Fitting a minibinder to a DUF2911 protein

A tyrosine on one of the target's loops offers a binder both an aromatic ring to lean on and a hydroxyl for hydrogen bonding. The target is a DUF2911 domain-containing protein from a Chitinophagaceae bacterium.

Target sequence: MKNNFKKWTAAAIGLVAVISVQAQAPAWPKIDKSPLDLVYFPNNLPLNKLDAKKPVENVKFRVLYSRPQKNNRTIFGADIVPYGKVWRLGANEATELETFVPVTIGNKKLPAGRYTLYALVNENDWTFIVNKETDIWGAYKYEESKDLVRVKVPVQKIDTPVEALGCKVEKTDKGANLVFAWDTVSAALPISF

Starting minibinder, 83 residues: MLEYDITLLTDEQKLEFHERFGYYSPSVAANGEQVDLESLPPELRERLNHPDGALADPDDPGRYFAVVDVDLVYRFRIRERDR

The two are predicted to dock like this:
């Protein structure tokens, strides 16, 4: 009885001692662990505008996205990015594509404007989804009826894992490839104009 | 012996969580008391998918939420096994 009573008391005390609650967060926001980032096309704008020797180029589009980190977690095909489910293509806010000229994605010509960019992720392919509703958190209330175009692309595996979700733009003859990569998976959305 | 009751919130439950706590990411101030992640047992942190933040539920003592910055929210309790 005395030993059993001590075990009960020690377990209860151990439980209480394991969980600690901290004071309210500071007055100014901390830097998010999945910070927002911007990608321009043409690349390196607006910085290149500082160089008078470079061609005068106007922004064609930019992408606003949050950059979650792998942090030793399983990314694709698990809780973070399940297969067969629409993904915000980032963390926090859904990824936004803002175009300053008309662009063609898939076989759809889209006017200049703001769009949300989702991905339907499967093991061997992604379907990029351009949706007309913007200023969205996650994909919780994703509405397929607001999709403007869907583009299925193959997954490409990469040898060196990408720790933080990355987005880069590669110029092509007819426009650009918008490339996303995270962990060992990448996929590219062709954009023409 | 500690046991863990862990539930991954659905999208609807996450919307309720965010509305209630204002906790849309680990970096944003919220209406709940933050839990020191280092105070959680390592095996619990792994089962919670390596969370980036955690909150105590002020309306339900002993209930907590763990947030992964890719917007996963786990609700959990820690229970004594020996009744």
């Amino acid at each position: 009885m005395k030993n059993n009573f001590k075990k009960w008391t020690a377990a209860a005390i151990g439980l209480v001692a394991v969980i600690s609650v901290q004071a309210q967060a500071p007055a100014w926001p901390k830097i998010d662990k999945s910070p927002l980032d911007l990608v321009y096309f043409p690349n390196n704008l607006p910085l290149n505008k500082l160089d008078a020797k470079k061609p005068v180029e106007n922004v064609k589009f930019r992408v606003l996205y949050s950059r979650p980190q792998k942090n030793n977690r399983t990314i694709f095909g698990a809780d973070i990015v399940p297969y067969g489910k629409v993904w915000r293509l980032g963390a926090n806010e859904a990824t936004e594509l803002e175009t300053f000229v008309p662009v063609t994605i898939g076989n759809k010509k889209l006017p200049a404007g703001r769009y949300t960019l989702y991905a339907l992720v499967n093991e061997n392919d992604w379907t990029f989804i351009v949706n007309k509703e913007t200023d969205i958190w996650g994909a919780y209330k994703y509405e397929e009826s607001k999709d403007l175009v869907r583009v299925k692309v193959p997954v490409q595996k990469i040898d060196t894992p990408v720790e933080a979700l990355g987005c880069k733009v590669e110029k092509t003859d007819k426009g650009a490839n918008l490339v996303f990569a995270w962990d060992t998976v990448s996929a590219a959305l062709p954009i023409s104009f | 012996m500690l046991e863990y009751d862990i539930t991954l919130l659905t999208d609807e439950q996450k919307l309720e969580f965010h509305e209630r706590f204002g906790y849309y990411s680990p970096s944003v101030a919220a209406n709940g008391e933050q839990v020191d992640l280092e105070s959680l047992p390592p095996e619990l942190r792994e089962r919670l998918n390596h969370p980036d933040g955690a909150l105590a539920d002020p309306d339900d003592p002993g209930r907590y939420f763990a947030v992964v910055d890719v917007d996963l929210v786990y609700r959990f309790r820690i229970r004594e096994r020996d009744r």

All structures and changes in binding here come from computation, not experiment. Initially, the binder's first helix lies against that tyrosine, target Tyr140, while binder Val70 and Leu72 meet target Ile80. Each step makes replacements in the template, the best binder so far.

Step 1 changes histidine 18 to phenylalanine in the first helix, where the histidine touches and hydrogen-bonds to target Tyr140. Predicted affinity increases, and this becomes the template. Phe18 keeps the contact without the hydrogen bond, suggesting that a nonpolar ring suffices, although the binder also shifts and loses contacts around target Ser20.

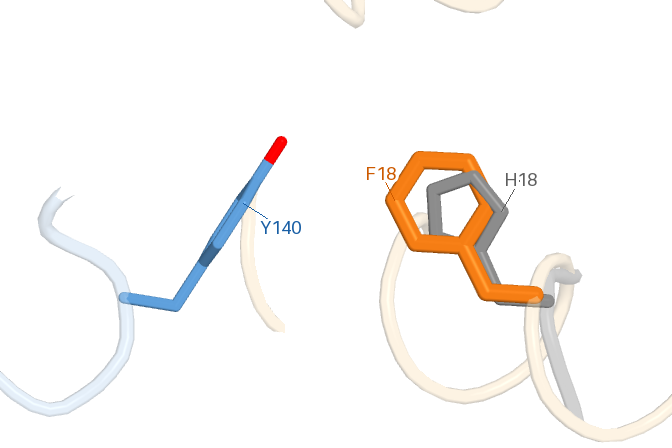
Histidine 18 (gray, old binder overlaid on the new pose) to phenylalanine (orange), with target Tyr140 (blue). Only one of the repeated predictions is pictured each time, with dashes for its possible hydrogen bonds; the discussion ignores those that don't recur across predictions.

Step 2 combines glutamate 33 to lysine, histidine 50 to phenylalanine and aspartate 71 to glycine. In the loops, Glu33 grazes target Val18, and His50 hydrogen-bonds to the backbone of target Asn71 while touching Asn72 and Arg73. On a strand, Asp71 pairs with target Arg88 and hydrogen-bonds to Trp137 and Tyr140. Computed binding is essentially unchanged, so the template stays. The lysine rests on Val18, the phenylalanine retains only Arg73, and the glycine backbone bonds to Tyr140. Gains and losses may cancel.

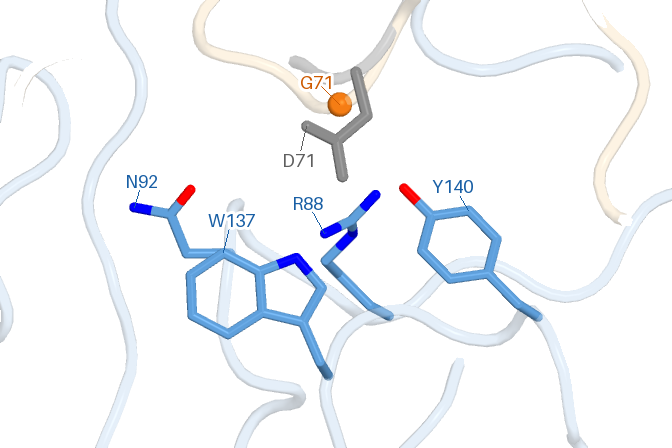
Aspartate 71 to glycine, with target Arg88, Trp137 and Tyr140.

Step 3 makes three loop replacements: glutamine 34 to tryptophan, proline 41 to methionine and valine 70 to glutamine. Gln34 brushes target Val18, Pro41 has no lasting contact, and Val70 sits against target Pro68 and Ile80. Predicted affinity decreases. Of the new residues, only Gln70 engages the target, at Pro68, Ala91 and Arg88. Its polar amide may suit this nonpolar patch poorly, but its effect is not isolated.

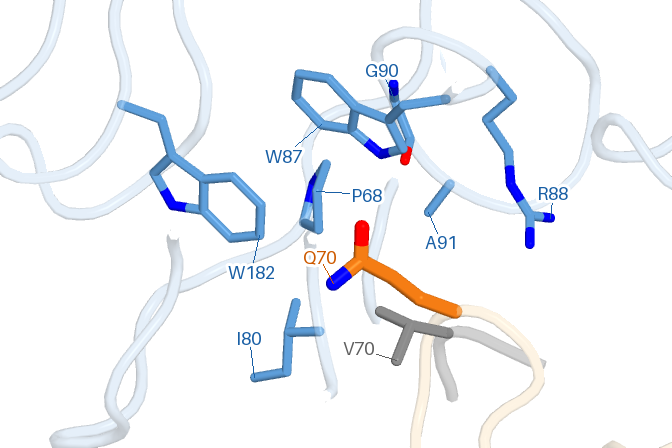
Valine 70 to glutamine, with target Pro68, Ile80, Arg88 and Ala91.

Step 4 changes leucine 8 to isoleucine and serine 39 to leucine. Leu8, on the first strand, touches target Asp79, while loop residue Ser39 has no steady partner. Computed binding goes down sharply, and the binder cannot be placed reliably. Either altered branching or the loss of a small polar residue could be responsible.

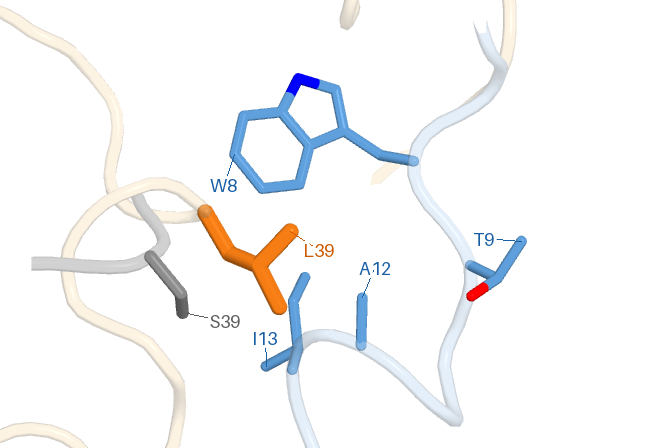
Serine 39 to leucine, overlaid on the template pose, with target Trp8, Ala12 and Ile13.

Step 5 takes glutamine 34 to tyrosine, leucine 40 to tryptophan and valine 70 to tryptophan. Of these loop residues, only Val70 makes substantial contact, with target Pro68 and Ile80. A large decrease in predicted affinity follows. No dependable pose emerges, so crowding by the added rings is only a guess.

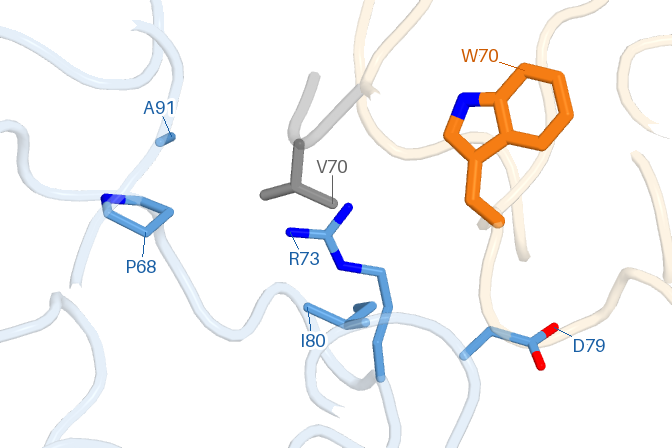
Valine 70 to tryptophan, overlaid on the template pose, with target Pro68 and Ile80.

Step 6 changes histidine 50 to asparagine, where the ring lies against target Asn72 and Arg73. Computed binding goes down. Asn50 preserves the hydrogen bond to target Asn71 but loses the packing, which suggests that this bond alone is not enough.

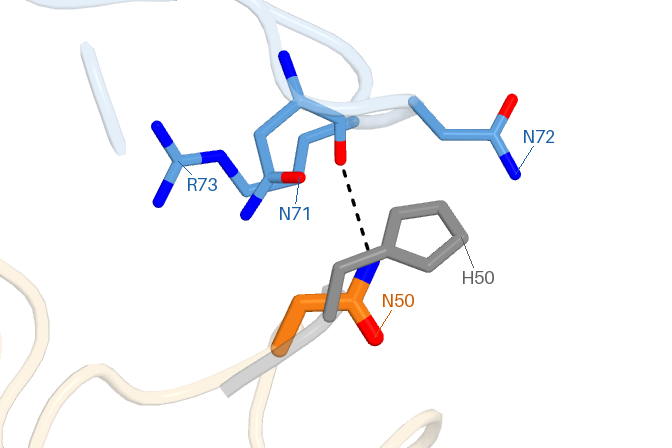
Histidine 50 to asparagine, with target Asn71, Asn72 and Arg73.

Step 7 converts leucine 15 to aspartate, at a helix position resting on target Tyr140. Predicted affinity decreases steeply, leaving no credible pose. A short, charged side chain is probably a poor substitute for leucine's hydrocarbon surface against the ring.

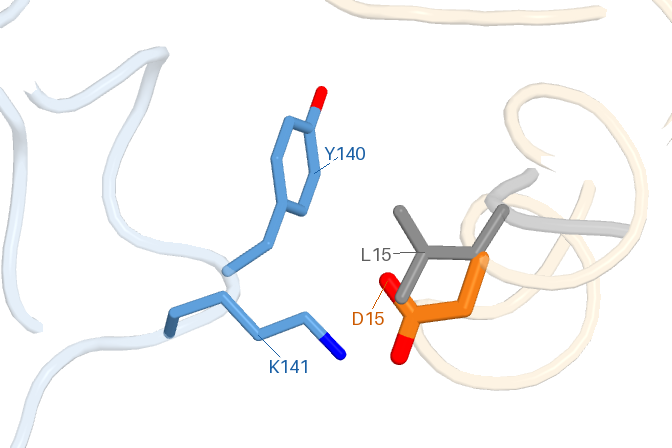
Leucine 15 to aspartate, with target Tyr140 and Lys141.

Step 8 changes valine 70 to alanine, at the contact with target Pro68 and Ile80. Computed binding goes far down. The binder shifts, and Ala70 touches target Asn92 instead. A lone methyl group seems too small to hold the original patch.

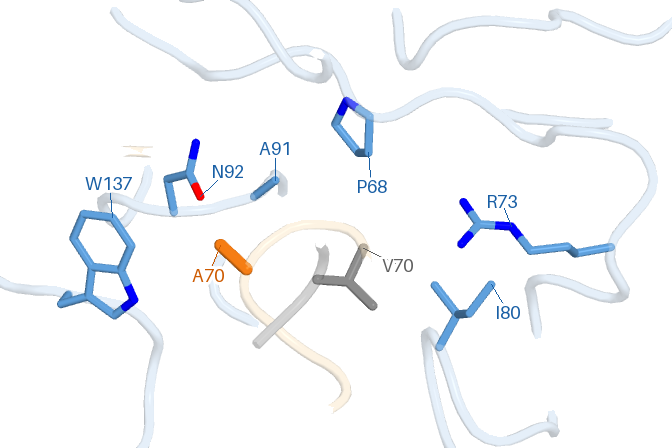
Valine 70 to alanine, with target Pro68, Ile80 and Asn92.

Step 9 combines glutamate 33 to isoleucine, valine 70 to proline and isoleucine 78 to serine. Val70 occupies that same patch, Glu33 skims target Val18, and Ile78, on the fourth strand, just reaches target Trp8 and Ile13. Predicted affinity decreases greatly, and the binder's position becomes uncertain. Proline may distort the loop, or serine may destabilize the strand.

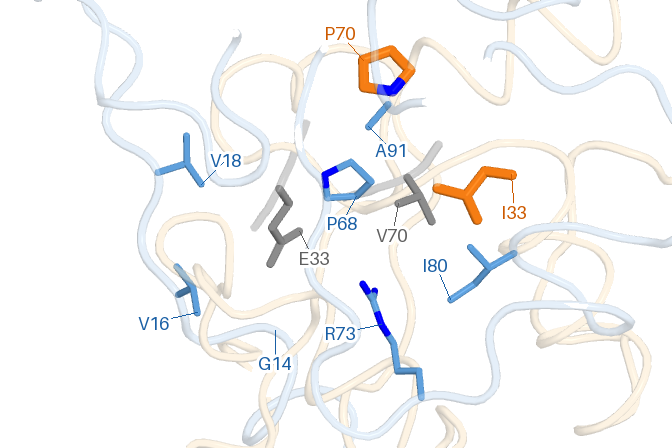
Valine 70 to proline and glutamate 33 to isoleucine, overlaid on the template pose, with target Val18, Pro68 and Ile80.

Step 10 changes alanine 56 to valine on the second strand and arginine 63 to tyrosine in a loop. Neither original residue consistently touches the target. Computed binding goes up, and both replacements join Phe18 in the template. The pose shifts and Phe18 leaves target Tyr140, but the new residues find no steady partners, so contacts do not explain the gain.

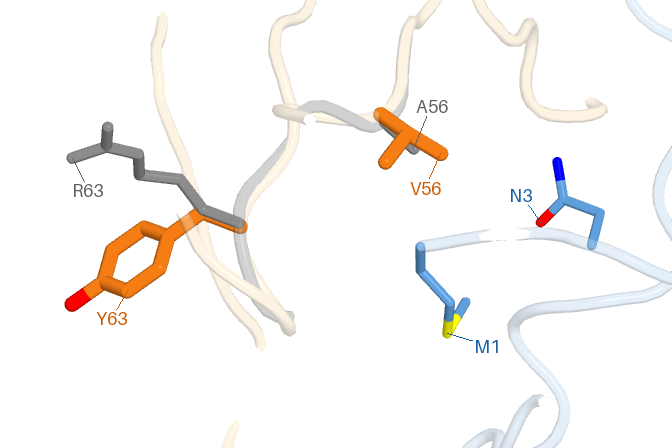
Alanine 56 to valine and arginine 63 to tyrosine, with the old binder overlaid on the new pose and target Met1 and Asn3.

Step 11 tries valine 70 to tryptophan alone, with the valine now resting on target Ile80. The decrease in predicted affinity is large. Trp70 only grazes target Asp32, Asn92 and Trp137, and the shifted binder loses some packing on target Lys33 and Arg73. The indole appears too bulky for valine's place.

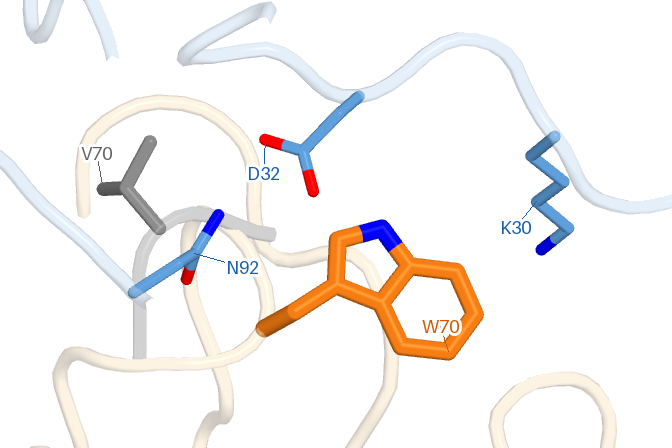
Valine 70 to tryptophan, with the old binder overlaid on the new pose and target Lys30, Asp32 and Asn92.

Step 12 pairs aspartate 52 to glutamate with aspartate 69 to threonine. These strand and loop aspartates form salt bridges with target Lys33 and Arg73, respectively. Computed binding goes down heavily, with no trustworthy pose. Threonine removes one charge and glutamate extends the other, and either could upset the pairing.

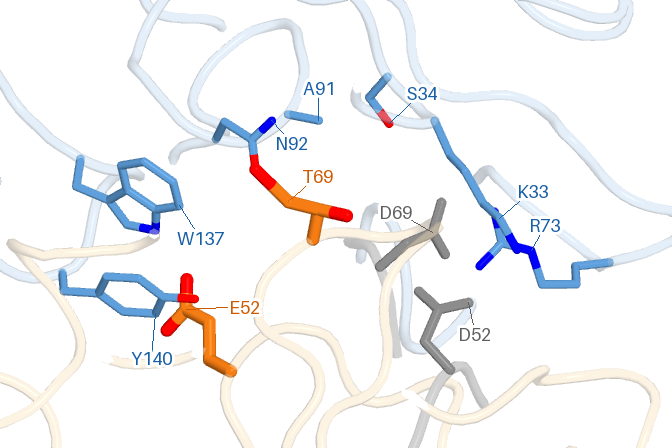
Aspartate 69 to threonine and aspartate 52 to glutamate, with target Lys33, Ser34 and Arg73.

Step 13 makes two strand replacements, leucine 2 to arginine and tyrosine 74 to lysine. Leu2 has no persistent target contact, whereas Tyr74 hydrogen-bonds to target Asp79. Predicted affinity decreases sharply. Although lysine could in principle pair with aspartate, there is no reliable pose to show which replacement is at fault.

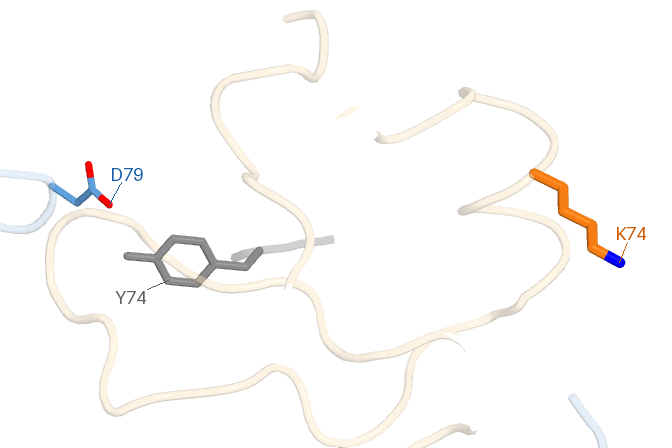
Tyrosine 74 to lysine, overlaid on the template pose, with target Asp79.

Step 14 combines glutamate 33 to lysine, aspartate 36 to lysine and aspartate 71 to glycine. Glu33 now lacks a steady partner, loop residue Asp36 touches target Ile19, and Asp71 engages target Arg88, Trp137 and Tyr140. Predicted affinity increases, and all three enter the template. Binder Lys33 meets target Val21, Lys36 makes no lasting contact, and the Gly71 backbone bonds to Tyr140.

As the pose shifts, binder Phe18 returns to Tyr140, binder Tyr24 settles on Trp137, and binder Ser27 hydrogen-bonds to target Asp32. Glycine may make room for this arrangement. However, two of these replacements also appear in the neutral step 2, with a different companion and template, so none earns individual credit.

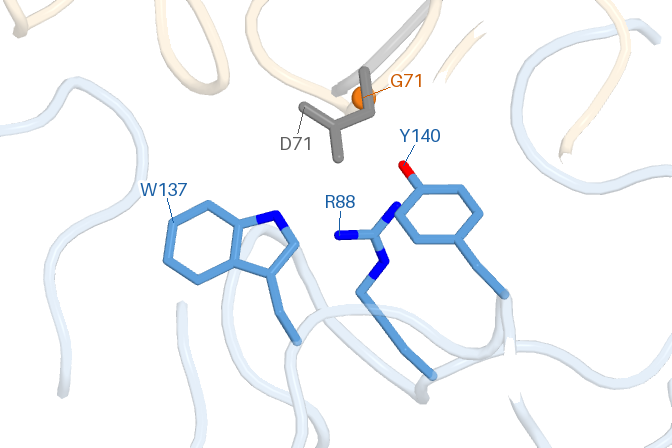
Aspartate 71 to glycine, with target Arg88, Trp137 and Tyr140.

Step 15 changes leucine 15 to threonine, valine 68 to leucine and valine 70 to leucine. Leu15 lies against target Tyr140 and Lys141, strand residue Val68 brushes target Arg73, and Val70 touches target Ile80. Computed binding goes far down, and the template stands. Leu70 reaches more of the target, including Pro68, Ala91 and Trp182, and Leu68 remains marginal, but Thr15 loses its hold. That loss may outweigh any added packing.

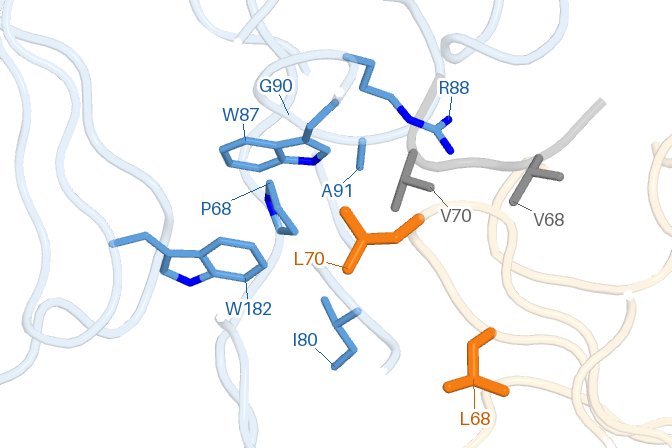
Valine 70 to leucine and valine 68 to leucine, with target Pro68, Ile80, Ala91 and Trp182.

The best design is the template from step 14, carrying Phe18, Lys33, Lys36, Val56, Tyr63 and Gly71. Its predicted affinity is far above that of the starting binder, and its interface is modelled with confidence.

Final sequence: MLEYDITLLTDEQKLEFFERFGYYSPSVAANGKQVKLESLPPELRERLNHPDGALVDPDDPGYYFAVVDVGLVYRFRIRERDR

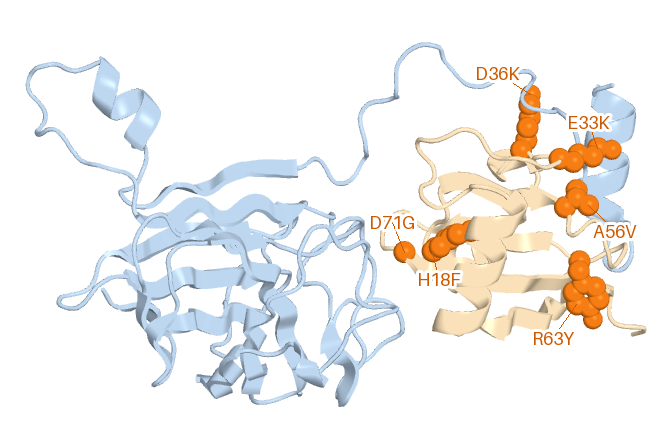
The final complex, with the target pale blue, the binder pale orange and side chains that differ from the start as orange spheres.

For this target, the predictions favor nonpolar side chains against its Tyr140, supplied by binder Leu15 and Phe18, and a compact valine at binder position 70 against its Ile80. They favor binder His50, which both hydrogen-bonds and packs along target Asn71 through Arg73. On less direct evidence, they support keeping binder Asp52 and Asp69 opposite target Lys33 and Arg73, and binder Leu8 and Tyr74 beside target Asp79, while binder position 71 can do without a side chain. They argue against aspartate at binder position 15, asparagine at 50, and either shrinking or greatly enlarging the valine at 70.